Reshaping a nanobody against a Fibrobacter DUF721 protein

A glutamate stands out from one helix of the DUF721 domain-containing protein from Fibrobacter, a negative charge beside a patch of leucines. The starting nanobody covered both, and a script then tried replacements one step at a time, each on the best design so far, called the parent sequence. All structures and binding effects here were computed rather than measured, so however believable, they remain predictions.

The target sequence: MFETKRTSNKSYTGNKVQDIQVLLERVLQKNHITEDINFKTISERFSEVVGPLLVGHVKPEKIDKNILVLKVANSALKFEMNLQKKAIIGKCNTLLGKPFIQGIRFV

The starting nanobody: EVQLVESGGGVVQPGGSLRLSCAASGFTISSYVMAWYRQAAGIERELIASIFRKGYLMYVDSVKGRFTISRDNSENTMYLQMNSLRAEDTGLYYCARVFLVNPSHNYWGQGTLVTVSS

Predicted structure:
């Protein structure tokens, strides 16, 4: 007598609204984890992004909704970095292997 | 044509001084980030000092207080005043027009040799 075993799926737990909320929370958690990984990558390799001239004078603070936040204490340096904003975004995204960073905010 | 010509290298005793010059042509020196690099035997070229478009200066710790970068916009020339020289300062010194995000696009001079002999 042959018995075919099927993998059962437990996707039918009831309330569709709660299922959507669970999926949304899972997506948000994944995005937060992705931001943390990408921020760590940029922060650990920041000299490749801004170069050896700037690396000791600029501090990456966080990624906030695809915006890289950089702390810069000197106005002349902030001026220079604003001129390089597009290039910095490109360097970050090349380093990440995907177009994740969409802008930069200087604090 | 962009050209950078370093001069002023030579042999000096420990504790001595040298002044390096970098004459630029084909561009206006104050419109770019300019820097001095040095290369000791068996080591990669390292940044030691920079001057930004707005005149902001940056130095690595090993030369801070001993070396002074400056520029003369009327002569289109950058300088490195090196004081209190040590044996570890021996190397080939390059000036560079720096392209911050793509260093492979830096323009380099030929280098000038500094030897600090004991």
């Amino acid at each position: 007598m042959f018995e075919t075993k099927r993998t059962s799926n437990k996707s039918y737990t009831g309330n569709k609204v709660q299922d959507i909320q669970v999926l949304l929370e899972r997506v948000l958690q994944k995005n937060h984890i992705t931001e943390d990984i990408n921020f760590k990558t940029i922060s650990e390799r920041f000299s490749e992004v801004v170069g050896p001239l700037l690396v000791g004078h600029v501090k990456p603070e966080k990624i906030d909704k695809n915006i890289l936040v950089l702390k810069v204490a000197n106005s002349a340096l902030k001026f220079e970095m604003n001129l390089q904003k597009k290039a910095i975004i490109g360097k970050c995204n090349t380093l990440l292997g995907k177009p994740f960073i969409q802008g930069i905010r200087f604090v | 044509e962009v050209q950078l010509v370093e001069s002023g290298g030579g042999v000096v005793q420990p504790g001595g001084s040298l002044r390096l010059s970098c004459a630029a042509s084909g561009f206006t020196i104050s419109s770019y980030v300019m820097a001095w690099y040095r290369q000791a035997a068996g080591i990669e070229r390292e940044l030691i000092a920079s001057i930004f478009r707005k005149g902001y200066l940056m130095y690595v710790d090993s030369v801070k207080g001993r070396f002074t970068i400056s520029r003369d916009n009327s002569e289109n020339t950058m300088y490195l005043q090196m004081n209190s020289l040590r044996a570890e300062d021996t190397g080939l010194y390059y000036c560079a027009r720096v392209f911050l995000v793509n260093p492979s696009h830096n323009y380099w001079g030929q280098g000038t040799l500094v030897t600090v002999s004991s």

Numbering runs sequentially along each chain, with no antibody scheme applied. The target's glutamate, E80, formed a salt bridge with R53 in the nanobody's second binding loop, CDR2. Beside it, binder F52 lay against target L53, L54, L77 and E80. From CDR3, L100 spanned target L53, L54, E80 and Q84, while V101 rested along the target helix at Q84, A87, I88 and K91.

The first step was A35W+V101L+N102Q, and predicted affinity fell. In the parent, A35 in CDR1 had no consistent contact, V101 added a backbone hydrogen bond to target K91 to its packing, and N102 only grazed that lysine. The variant could not be placed reliably on the target. All three side chains grew, so crowding is plausible, but no single one can be blamed.

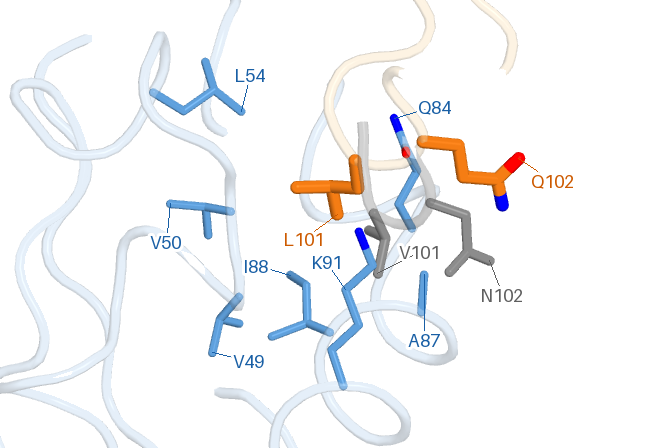
Binder replacements V101L and N102Q, with old side chains in gray and new ones in orange, beside target Q84, A87, I88 and K91 in blue. Dashes in these pictures mark polar contacts in a single prediction; some don't hold up in repeat predictions, and the text doesn't count them.

F52W, in CDR2, left predicted affinity about level. Tryptophan kept the contacts with target L54, L77 and E80 but gave up L53, while binder Y56 picked up target L77. A larger aromatic ring seemed tolerable without offering an advantage, and the parent sequence kept phenylalanine.

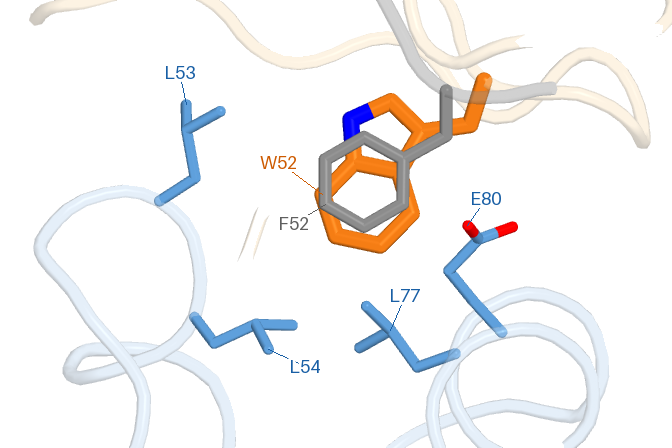
Binder F52W among target L53, L54, L77 and E80.

Two positions along, K54F made no appreciable difference to predicted affinity. Phenylalanine leaned on target F79 as lysine had, and binder F52 lost touch with target L53. Bringing the two aromatic rings together apparently added little, so the replacement was not kept.

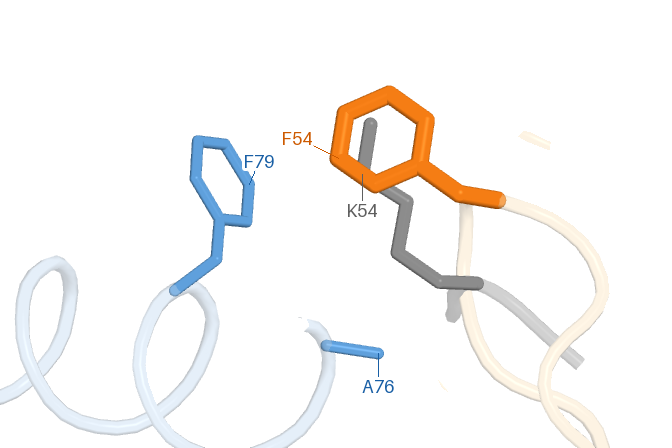
Binder K54F beside target A76 and F79.

With M58D, predicted affinity rose. This CDR2 methionine had lain against target L53 and H57, whereas aspartate formed a hydrogen bond with H57. Nearby, binder R53 gained contact with target F79 and a backbone hydrogen bond to E80, and binder K54 took over target A76 from binder Y56. A short polar partner probably suited the histidine better than a flexible, greasy one. D58 entered the parent sequence.

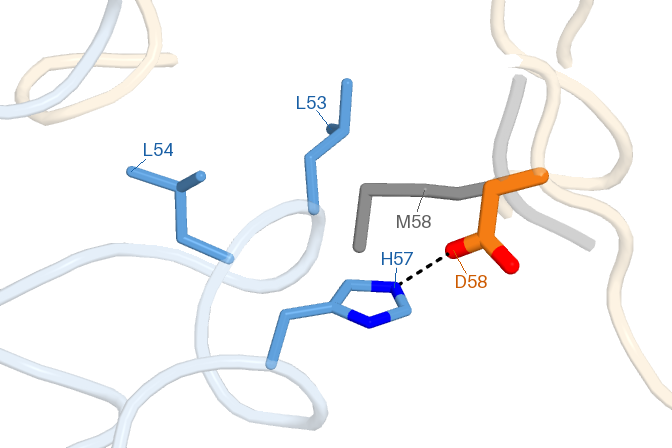
Binder M58D with target L53, L54 and H57.

Next came R53W+L100K+N102S, and predicted affinity fell steeply. No dependable binding arrangement emerged, leaving only the old contacts as clues. The step removed the arginine paired with target E80, put a charge where binder L100 had met target L53 and L54, and shortened N102, which in this parent hydrogen-bonded to target K91. Any of these could have been costly.

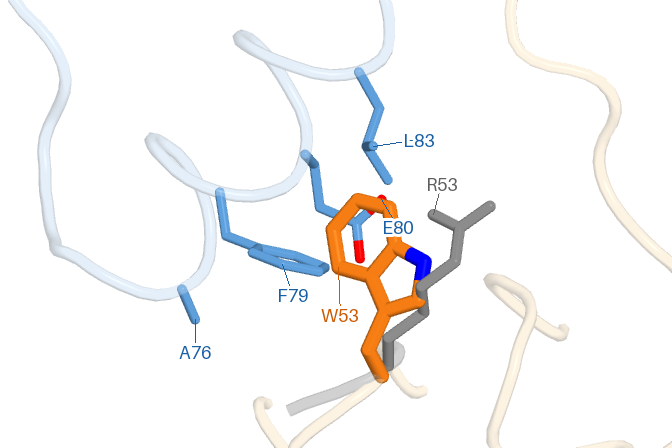
Binder R53W, laid onto the earlier design's pose, near target A76, F79, E80 and L83.

F52M+R53K+D58H also brought a large fall in predicted affinity, and the nanobody's position became uncertain. CDR2 lost at once the ring that covered the target leucines, the arginine that reached target E80 and the aspartate bonded to target H57. Methionine is still hydrophobic and lysine still positive, but those similarities did not rescue the combination.

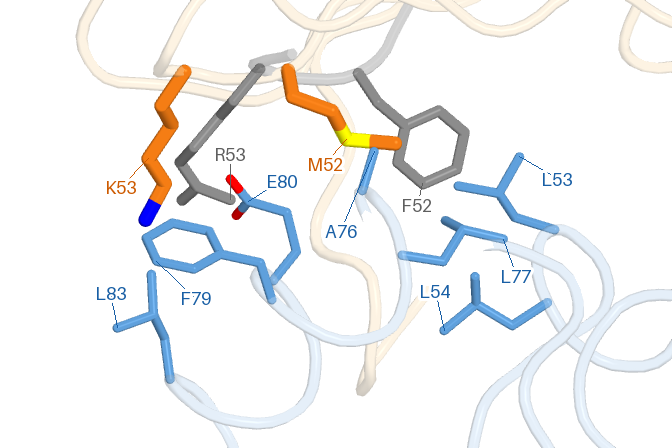
Binder F52M and R53K facing target L53, L54, L77, F79, E80 and L83.

With K54A+Y56F+H105N, predicted affinity rose. In CDR2, alanine gave up the lysine's contacts with target A76 and F79, while F56 kept the tyrosine's contacts with target H57 and L77 and added N74. Position 105, in CDR3, had no lasting contact before or after. Binder V101 reached target V50, although the backbone hydrogen bonds from binder R53 to target E80 and from V101 to target K91 disappeared. Dropping the tyrosine hydroxyl may have let the ring settle more closely, but the step did not isolate that effect. All three replacements were carried forward.

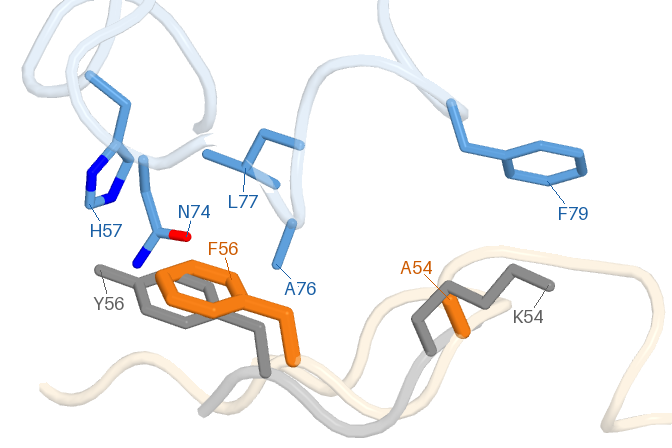
Binder Y56F and K54A alongside target H57, N74, A76, L77 and F79.

S50L, at the start of CDR2, lowered predicted affinity. Serine had only brushed target L53, and leucine packed against it, but binder F56 lost target H57 and binder V101 lost target V50. The added bulk may have nudged the rest of the interface out of place, a reminder that a new hydrophobic contact can have a price elsewhere. Serine stayed.

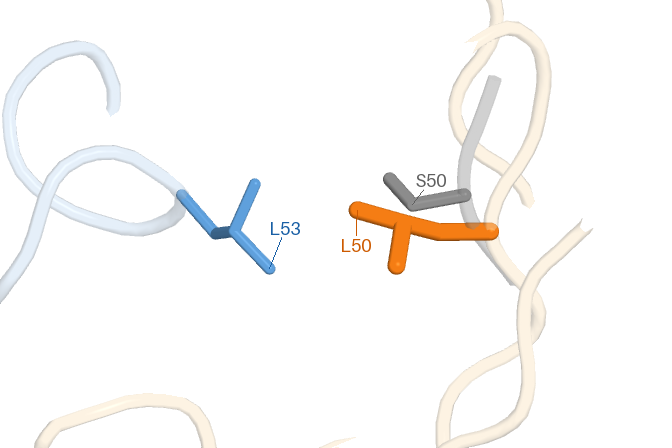
Binder S50L next to target L53.

After S50F+F52I+V101M, predicted affinity fell sharply. F50 met target L53, while I52 touched target A76 and L77 in place of the old ring's L54, L77 and E80. M101 still followed the target helix and regained the backbone hydrogen bond to K91. Elsewhere, binder R53, L100 and N102 lost their respective contacts with target L83, Q84 and K91. Bulk at 50 and the missing ring at 52 are both reasonable suspects, though their effects cannot be separated from that of M101.

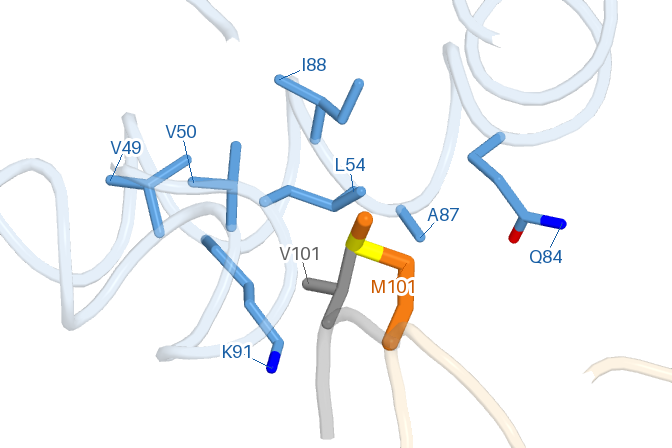
Binder V101M near target V50, Q84, A87, I88 and K91.

The single replacement D58I caused a large fall in predicted affinity. Isoleucine lay against target L53 and H57, but its side chain could not hydrogen-bond to the histidine. Binder R53, F56 and V98 also lost target L83, H57 and L53, respectively, although V101 recovered its backbone bond to target K91. Together with the earlier methionine result, this suggested that a polar bond was worth more here than hydrophobic packing.

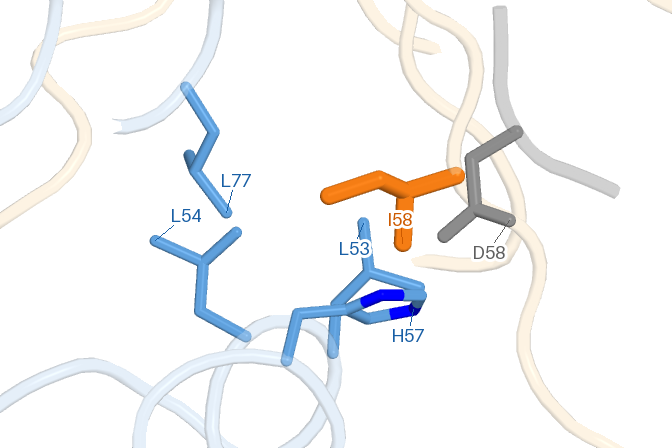
Binder D58I with target L53, L54, H57 and L77.

R53K was then tried alone, and predicted affinity fell. Arginine had formed the salt bridge with target E80 while resting on F79 and L83, whereas lysine merely lay against E80. Positive charge alone was apparently insufficient, perhaps because arginine's longer reach and broad, flat tip allowed it to pair and pack at once.

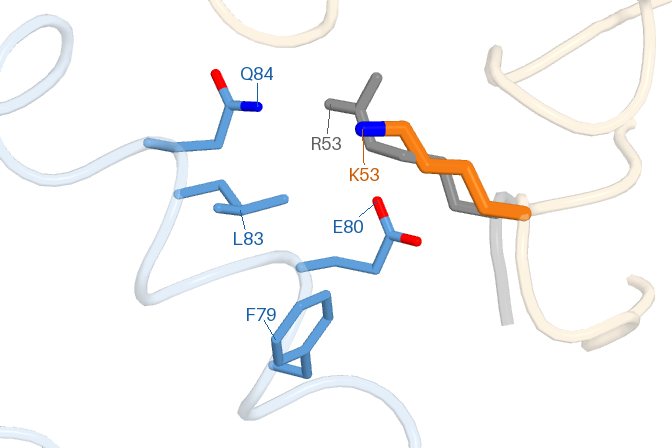
Binder R53K beside target F79, E80, L83 and Q84.

S50E+V98I+N102S sent predicted affinity far below that of the parent sequence. Binder S50 and the CDR3 residue V98 had both bordered target L53, and N102 had bonded to target K91. The variant gave no trustworthy model of the complex. An acid beside a leucine could be unfavorable, but that remains a guess.

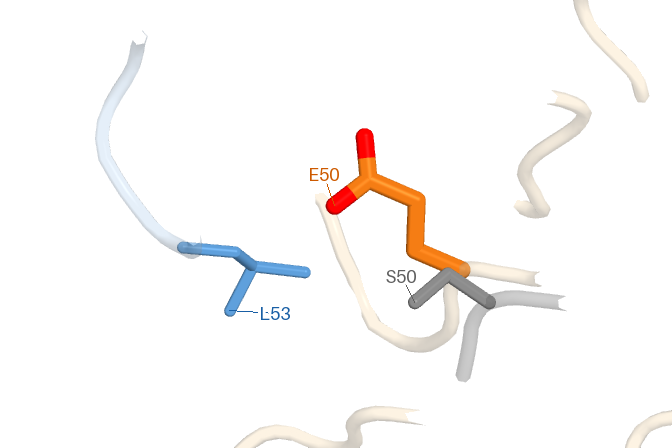
Binder S50E near target L53.

With F56M, predicted affinity fell. The ring had spanned target H57, N74 and L77, and methionine retained only L77. A flat aromatic face seemed to cover this surface better than a narrow, flexible chain, and F56 remained in the parent sequence.

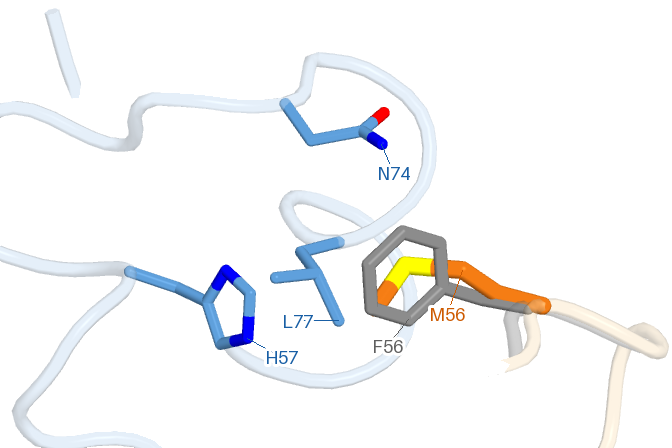
Binder F56M against target H57, N74 and L77.

The step V33M+D58E+N102I produced a steep fall in predicted affinity, with no convincing placement of the nanobody. It enlarged a CDR1 residue that had lightly touched target L53 and E80, lengthened the acid bonded to target H57, and removed the polar side chain beside target K91. The old contacts did not reveal which change mattered most.

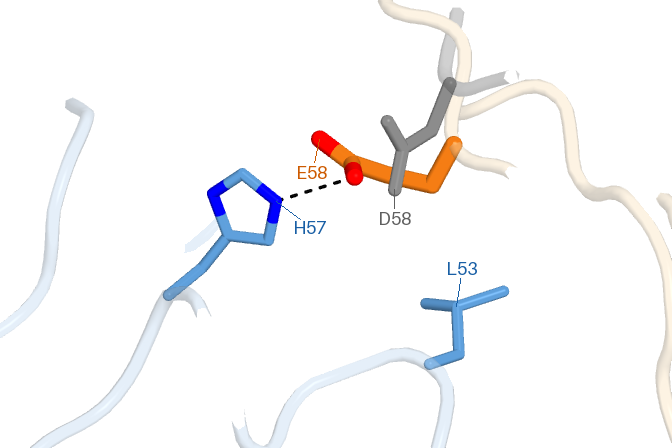
Binder D58E beside target L53 and H57.

With F56I+D58E+N102R, predicted affinity again fell a long way. I56 contacted target A76 and L77, giving up H57 and N74. E58 still hydrogen-bonded to target H57, so keeping that bond did not protect the design. R102 only skimmed target A87 and K91, putting a positive charge near the lysine that asparagine had bonded to. The lost ring and that like-charge pairing may both have contributed.

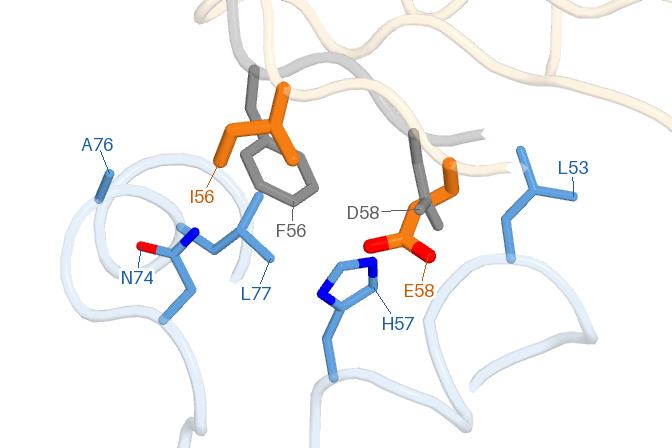
Binder F56I and D58E among target L53, H57, N74, A76 and L77.

F52H cut predicted affinity heavily. Phenylalanine had covered target L54, L77 and E80, and with histidine the nanobody could not be positioned with confidence. Since tryptophan had been tolerated, the likely problem was a ring too small and polar for the leucine patch. The parent sequence kept F52.

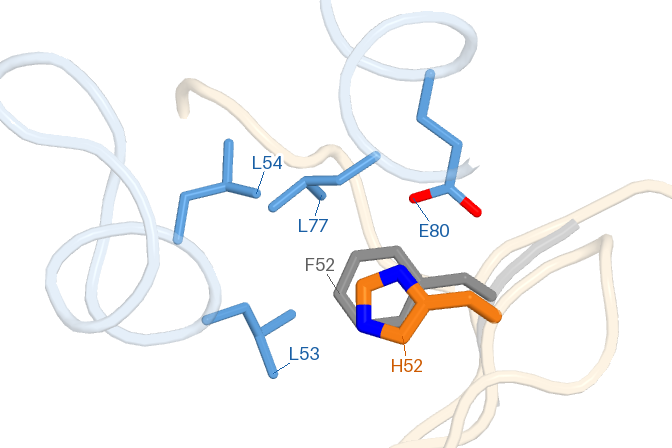
Binder F52H facing target L53, L54, L77 and E80.

L100P, in CDR3, raised predicted affinity. Proline kept the leucine's contacts with target L54 and Q84 but let go of L53 and E80. Binder V101 gained target I88, and binder N102 lost its hydrogen bond to target K91. These contacts alone do not explain the rise, though proline restricts the backbone and may have steadied a useful loop shape. The replacement was kept.

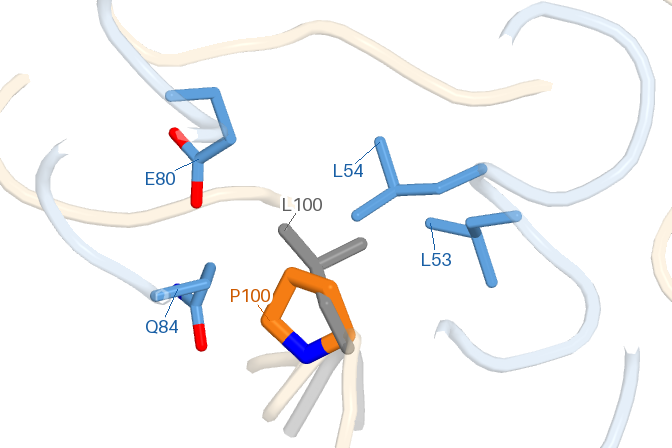
Binder L100P with target L53, L54, E80 and Q84.

The best design overall was the starting nanobody with K54A+Y56F+M58D+L100P+H105N. It had a far higher predicted affinity than the start, although confidence in its modelled interface was only moderate.

Its sequence: EVQLVESGGGVVQPGGSLRLSCAASGFTISSYVMAWYRQAAGIERELIASIFRAGFLDYVDSVKGRFTISRDNSENTMYLQMNSLRAEDTGLYYCARVFPVNPSNNYWGQGTLVTVSS

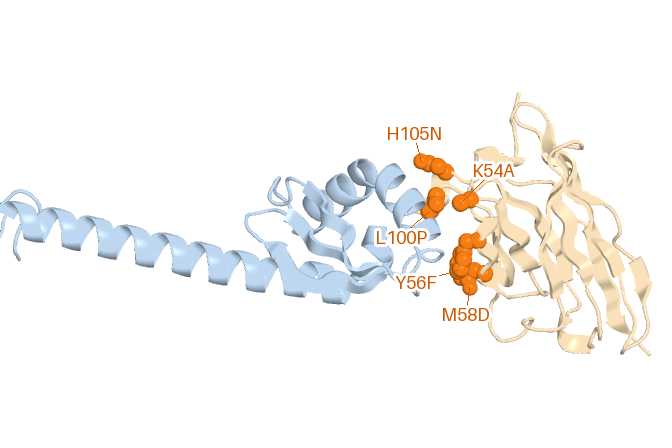
The whole final complex, with the target in pale blue, the binder in pale orange and side chains that differ from the start as orange spheres.

The predictions favored a binder with a large hydrophobic aromatic ring at 52 over the target leucines, arginine at 53 for target E80, an aromatic ring at 56 across target H57, N74 and L77, and aspartate at 58 for target H57. In CDR3 they favored proline at 100, with valine retained at 101 along the target helix. They disfavored bulk at binder position 50, histidine at 52, lysine at 53, methionine at 56 and hydrophobic side chains at 58.